Biochemist: The target is a bacterial sulfatase-modifying factor enzyme domain-containing protein: MVMTETPSPPQEKTVKAPRKVIKQKPNNSKLESETSSEPYPIHKRIKTTFFYIGENDIYKSGVIDNGSSAWTENWVKAYGGIDFPDKRDGYFPAGFIPKENPFYFALPYNDVTDHGHKESVKSIPILKKWKALEDSKGSDDFVSYCKNKWIKINYRGKVCYAQWEDVGPFETDDVNYVFGNARPKNKKNGGVGLDISPACFKYLGMKDNDYTDWQFVDFKDVPDGPWLKYITISNPKW

The starting minibinder has 67 residues: MLSYKMLALVIKILLRNFLHSGGEITFEEFKRDVEELVRKEPGFEVRVIRIPKPRGSKYKIYLSEKS

Folding the sequences together gives this model.
């Protein structure tokens, strides 16, 4: 018999330390922005549309639909069902318990190719960081470094958080937009640069396609909210 | 040269953009873009079909390898 220790669940409560939580000193703005691992670019006023798992799903038969993501072959099955925007229980799908995060998004960059990862994963600081994490797990060469990573989405002061689960809109290699300060390369559909899930859309109070701000965030900085109820952890190989 | 899987992904992205364009991208424009994309990849062919429904349309895109 034994009870050396149970595996502790992840500790969601972050800091209980005194108010000595991250305090920034007066900054020398130029230098800190170039060396910081924390401040990610804020992407302002990005035309944003929603999409959903299983959209345009024509029930098997080899027809192209949204039943797969860029990184999950049977996305509908992995999620637990079709994420119908008009069949909700609050922010969550009605009729089934989702097995993955209803707060998800797509951005126009795919790190995985038919030949492994893109060269950009070796030079872009955030991608190097994510690569190192997957390398430490011994992950297959075709496992995405980008899947499951988090962003903050701001719509008129309302903020949600979501996980990266698919690629698009439109582009698959828009490095300068996704990881830098460029506007989306895509100019169609008002220059759309972000697709968000029905849960995100509803939480943000969006009534139609509109403009949001978004920014990558580290998981440790994701606050409590409905986006933490069903966290996506799967990361299959491509 | 793209694999079937990668080509299908790009077509899926084009379809989503079309469905959510609010009419900015017409069906004819979408169909042309998909056909042009596939034409550039030897060994594949595509059919883009609009199916009228009482509350809008459904779309089928069949991507297949040439024999």
């Amino acid at each position: 018999m034994v009870m050396t220790e149970t595996p502790s669940p992840p500790q969601e409560k972050t800091v209980k330390a005194p108010r000595k939580v991250i305090k920034q000193k007066p900054n020398n703005s130029k230098l800190e922005s170039e060396t910081s691992s924390e401040p990610y670019p804020i992407h302002k006023r990005i035309k944003t549309t929603f999409f959903y798992i299983g959209e345009n799903d024509i029930y098997k038969s080899g027809v192209i639909d949204n039943g797969s993501s860029a990184w999950t072959e049977n996305w509908v099955k992995a999620y637990g069902g079709i994420d119908f925007p008009d069949k909700r229980d609050g922010y969550f799908p009605a009729g089934f318990i989702p097995k993955e995060n209803p707060f998800y998004f797509a951005l126009p960059y795919n790190d995985v190719t038919d030949h492994g990862h893109k060269e950009s994963v070796k030079s872009i600081p955030i991608l190097k960081k994510w690569k190192a994490l997957e390398d430490s797990k011994g992950s297959d060469d075709f496992v995405s470094y980008c899947k499951n990573k988090w962003i903050k989405i701001n719509y008129r002061g309302k903020v949600c958080y979501a996980q990266w689960e698919d690629v698009g809109p439109f582009e698959t290699d828009d490095v300068n937009y996704v990881f830098g300060n460029a506007r989306p390369k895509n100019k169609k559909n008002g220059g759309v640069g972000l697709d968000i899930s029905p849960a995100c859309f509803k939480y943000l109070g969006m009534k139609d396609n509109d403009y949001t701000d978004w920014q990558f965030v580290d998981f440790k900085d994701v606050p409590d909210g409905p986006w933490l109820k069903y966290i996506t952890i799967s990361n299959p190989k491509w | 040269m793209l694999s079937y899987k990668m080509l299908a992904l790009v077509i899926k992205i084009l379809l989503r953009n079309f469905l959510h364009s609010g009419g900015e991208i017409t069906f004819e424009e979408f169909k042309r873009d998909v056909e042009e994309l596939v034409r550039k990849e030897p060994g594949f062919e595509v059919r883009v079909i609009r199916i009228p429904k009482p509350r809008g349309s459904k779309y089928k895109i069949y991507l297949s390898e040439k024999s």

Where do they meet?

Structural biologist: Mostly on target loops. The binder's first helix lies against target Ile64, Asp166, Phe170 and Trp238, and its second strand pairs with the Ile64 backbone. All these structures and binding effects are computed, so however believable, they remain unmeasured.

Biochemist: In that helix, Leu14 has no steady contact and Asn17 rests against target Phe170. Would Leu14Tyr with Asn17Asp be preferred over the start?

Structural biologist: Yes, predicted binding is far better, making this the parent. Tyr14 reaches target Phe170 and Lys188. Asp17 meets target Pro169 and hydrogen-bonds to the Phe170 backbone, despite nearby Asp195's like charge. Either swap could be responsible.

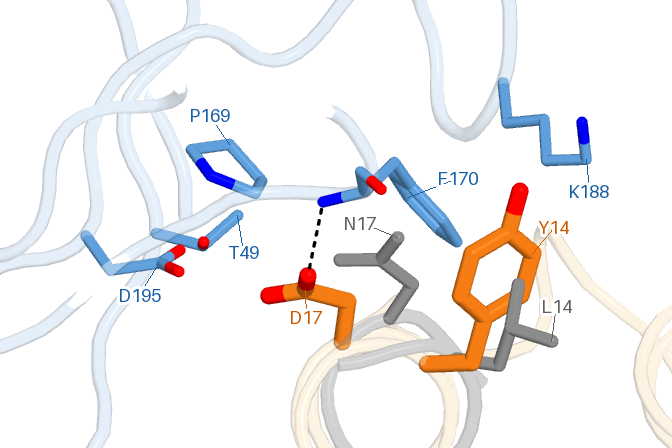
Asn17Asp and Leu14Tyr near target Phe170, Lys188 and Asp195, with old side chains gray, new ones orange and target residues blue. Only one of the repeated predictions is pictured each time, with dashes for its possible hydrogen bonds; only those that persist from model to model count as bonds in the text.

Biochemist: In the binder's loops, Met1 grazes target Asp114 and Glu24 salt-bridges target Lys47. Does Met1Lys with Glu24Ser strengthen binding?

Structural biologist: No, predicted binding is far weaker, with no reliable pose. Losing the salt bridge may contribute.

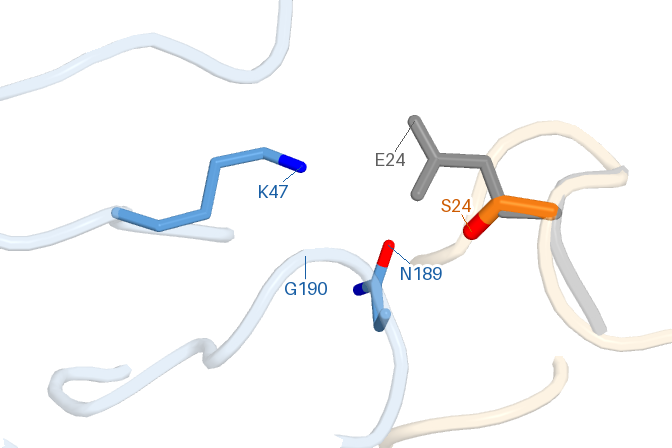
Glu24Ser on the parent's pose, near target Lys47 and Asn189.

Biochemist: Helix residue Ala8 brushes target Ile64, while Leu19 contacts target Glu55 and Asn56. What affinity change is expected for Ala8Leu with Leu19Trp?

Structural biologist: A large decrease. Leu8 meets target Ile64, but the binder shifts and Trp19 lands on target Met3, Thr4 and Glu5. The added bulk may not fit the original pose.

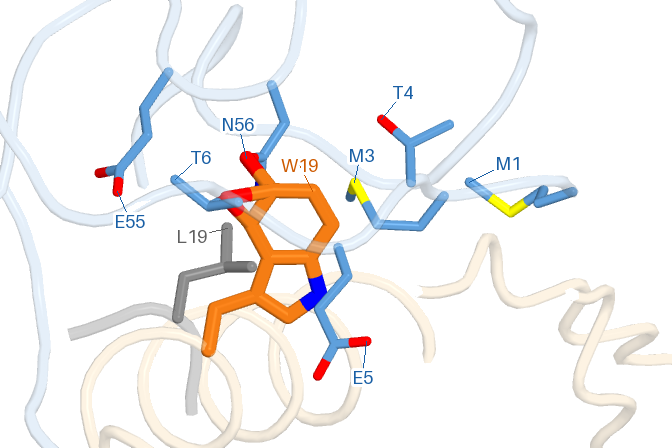
Leu19Trp with target Met3, Thr4, Glu5, Glu55 and Asn56.

Biochemist: Tyr14 lies against target Phe170 and Lys188; strand residue Ser57 has no steady partner. Tyr14Leu with Ser57Val: up, down or flat?

Structural biologist: Sharply down in the prediction, without a dependable pose. That suggests the aromatic ring matters, though Ser57Val confounds it.

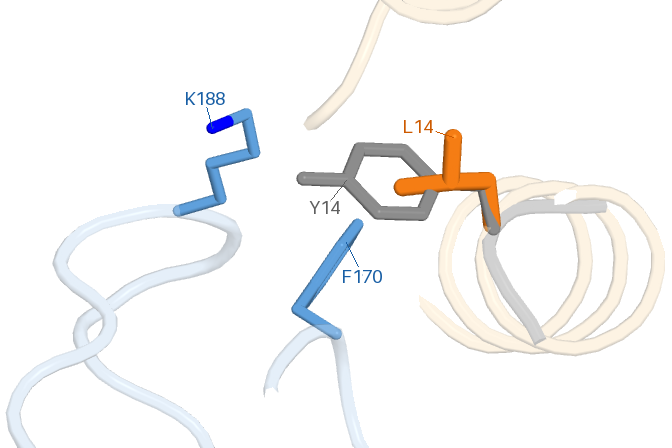
Tyr14Leu on the parent's pose, beside target Phe170 and Lys188.

Biochemist: Loop residue Arg55 lacks steady contacts, while strand residue Ile61 meets target Ile64 through backbone and side chain. Is Arg55Leu with Ile61Asp a stronger binder?

Structural biologist: No, it's predicted to be much weaker, and its placement is uncertain. A charge against that nonpolar neighbor is probably costly.

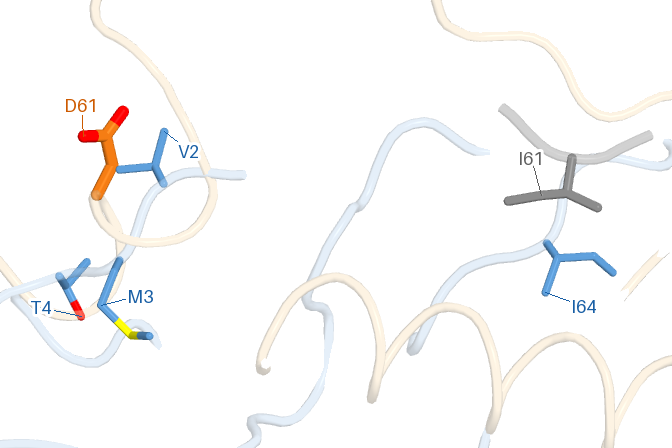
Ile61Asp on the parent's pose, beside target Ile64.

Biochemist: Met1 skims target Asp114, and Asp17 bonds to the target's Phe170 backbone. Does Met1Phe with Asp17Glu retain less affinity?

Structural biologist: Yes, far less is predicted, and no convincing pose emerges. Glutamate may be too long for that hydrogen bond.

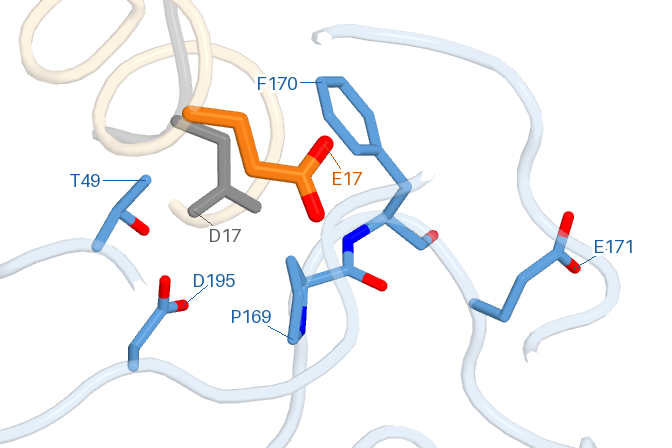
Asp17Glu on the parent's pose, near target Pro169, Phe170 and Asp195.

Biochemist: Loop residue Ile25 sits against target Phe170 and Asn189; strand residue Tyr59 grazes target Asn56. Would Ile25Glu with Tyr59Asn be preferred?

Structural biologist: No, the parent is predicted to bind far better, and this design has no trustworthy pose. Glutamate presumably covers that aromatic ring poorly.

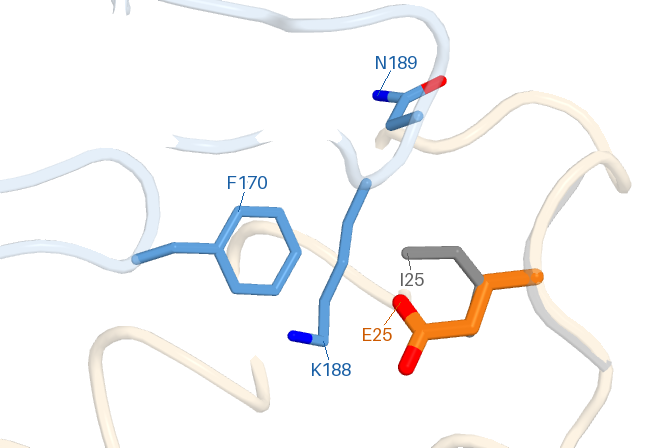
Ile25Glu on the parent's pose, near target Phe170 and Asn189.

Biochemist: His20, in the helix, touches target Phe50 and hydrogen-bonds to Glu55 and Asn209. Strand residue Tyr62 contacts target Val63. Does His20Arg with Tyr62Phe strengthen binding?

Structural biologist: No, modelled binding gets weaker. Arg20 salt-bridges target Glu55, but Phe62 leaves Val63 and binder Lys12 loses its hold on target Ile64 through Asn66. Those losses may outweigh the new charge pair.

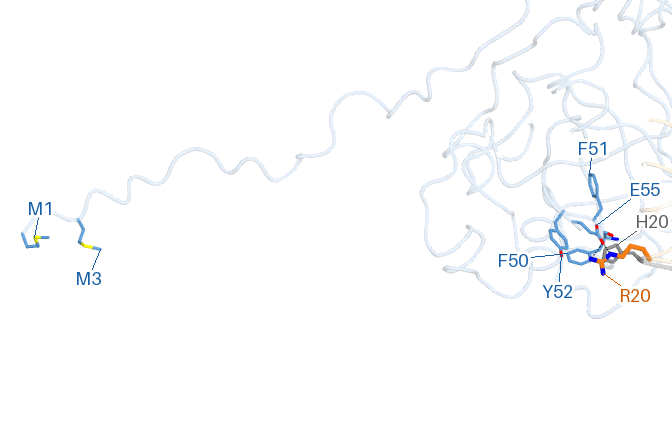
His20Arg beside target Phe50 and Glu55.

Biochemist: Back in the helix, Ile11 contacts target Ile64, and Leu15 target Asn56. What change is expected from Ile11Val with Leu15Phe?

Structural biologist: A large decrease, with no credible pose. Valine may fall short, or phenylalanine may crowd the loop.

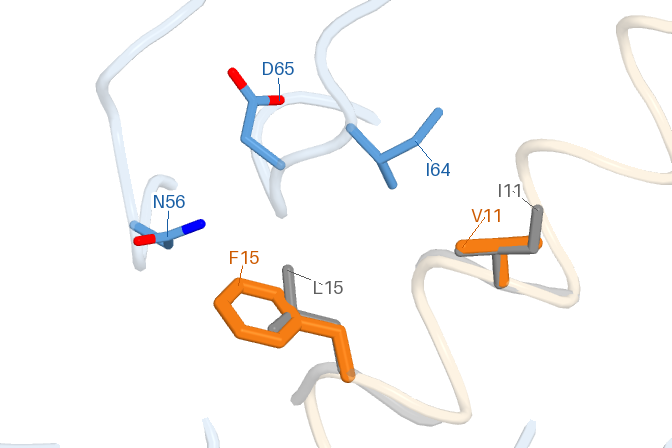
Leu15Phe and Ile11Val on the parent's pose, near target Asn56 and Ile64.

Biochemist: Loop residue Ser21 touches target Asn189, and Ile61 pairs with target Ile64. Ser21Thr with Ile61Leu: up, down or flat?

Structural biologist: Down, by prediction. Thr21 keeps its contact, but Leu61 loses both the packing and the backbone pairing. Side-chain shape seems to matter, beyond being nonpolar.

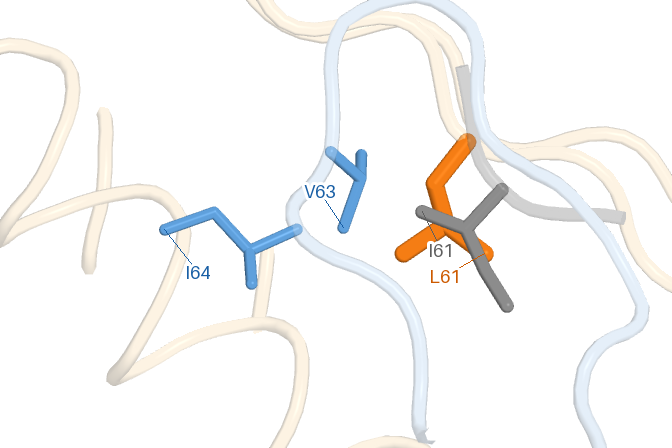
Ile61Leu near target Val63 and Ile64.

Biochemist: Asp17 sits by target Pro169 and Phe170, near Asp195; strand residue Gly56 has no steady contact. Is Asp17Lys with Gly56Val stronger?

Structural biologist: No, it's computed to be far weaker, with no reliable placement. Lysine might complement target Asp195 but, like glutamate, may be too long. Valine could also strain the backbone where glycine sat.

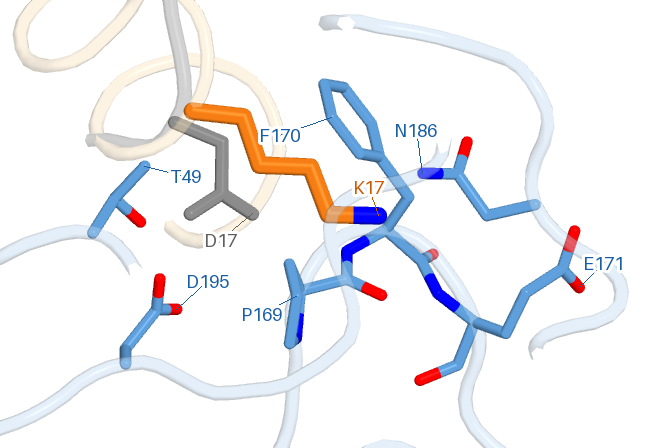
Asp17Lys on the parent's pose, near target Phe170 and Asp195.

Biochemist: Ile11 rests on target Ile64, and Arg55 has no steady partner. Does Ile11Leu with Arg55Gly retain less affinity?

Structural biologist: No, it's predicted to hold much more, and becomes the parent. Leu11 still meets target Ile64, Gly55 gains nothing, and binder Lys12 loses its hydrogen bond to target Asn66. The contacts don't explain the gain, though leucine generally suits helices and glycine turns.

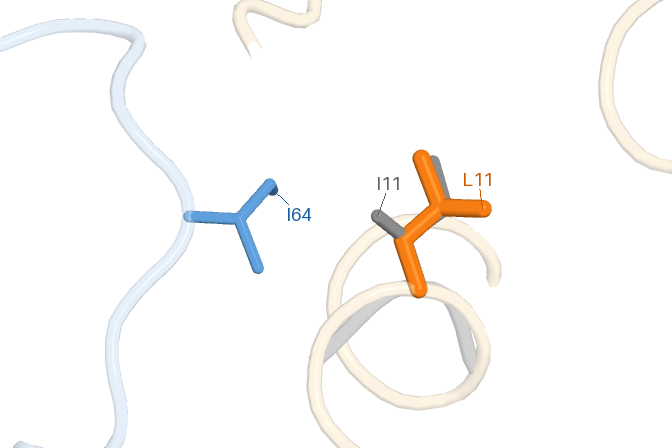
Ile11Leu beside target Ile64.

Biochemist: Asp33, in the second helix, brushes target Lys188, and Tyr62 lies on target Val63. Would Asp33Asn with Tyr62Asp be preferred?

Structural biologist: No, the parent's predicted binding is far better. Neither new residue makes steady contact, and binder His20 loses its packing against target Phe50 and Glu55. Aspartate probably cannot replace tyrosine's broad surface.

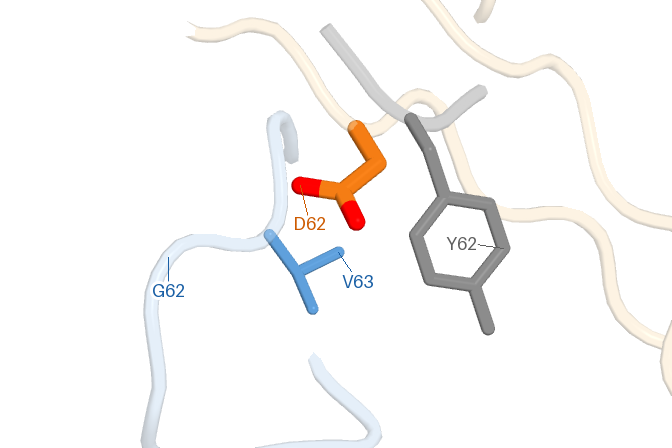
Tyr62Asp near target Gly62 and Val63.

Biochemist: Helix residue Lys5 leans on target Trp238, and Ile61 on target Ile64. Does Lys5Leu with Ile61Thr strengthen binding?

Structural biologist: No, predicted binding weakens greatly, leaving the pose uncertain. Threonine keeps the branching but offers less nonpolar surface, and lysine may suit the tryptophan ring better than leucine.

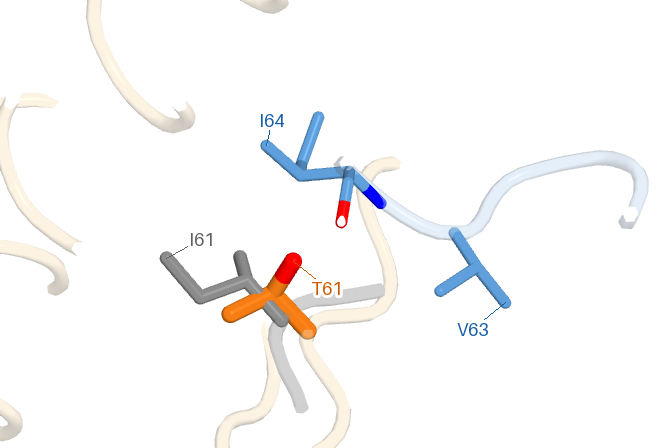
Ile61Thr on the parent's pose, near target Val63 and Ile64.

Biochemist: Helix residue Met6 contacts target Thr113 and Trp238; Ile49, in the first strand, has no steady contact. What change is expected from Met6Glu with Ile49Val?

Structural biologist: None to speak of, so the parent stays. Glu6 hydrogen-bonds to the target's Asp114 backbone but approaches its negative charge, and Val49 stays out of contact. Gains and losses may cancel.

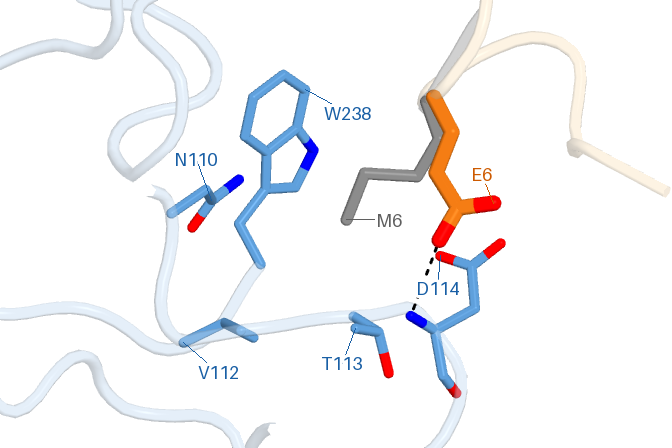
Met6Glu near target Thr113, Asp114 and Trp238.

Biochemist: Which design comes out best?

Structural biologist: The one carrying Leu14Tyr, Asn17Asp, Ile11Leu and Arg55Gly, predicted to bind far better than the start: MLSYKMLALVLKIYLRDFLHSGGEITFEEFKRDVEELVRKEPGFEVRVIRIPKPGGSKYKIYLSEKS

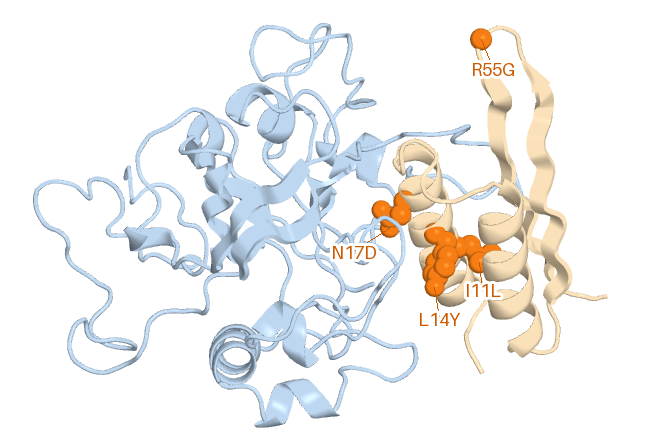
The final complex, target pale blue and binder pale orange, with changed side chains as orange spheres.

Biochemist: What does this target want?

Structural biologist: The predictions favor covering its Phe170 with aromatic Tyr14, nonpolar Ile13 and Ile25, and short, hydrogen-bonding Asp17. Target Ile64 takes aliphatic Leu11, Ile61 and Leu63, with the binder's strand paired alongside and Tyr62 on target Val63. Binder Lys12 and Arg16, never swapped, supply positive charge to target Asp166, while His20 bonds to target Glu55.

They argue against replacing binder Ile61, lengthening residue 17, putting acids at 25 or 62, and adding bulk at 15 or 19. Swaps always came in pairs, so each preference is an inference.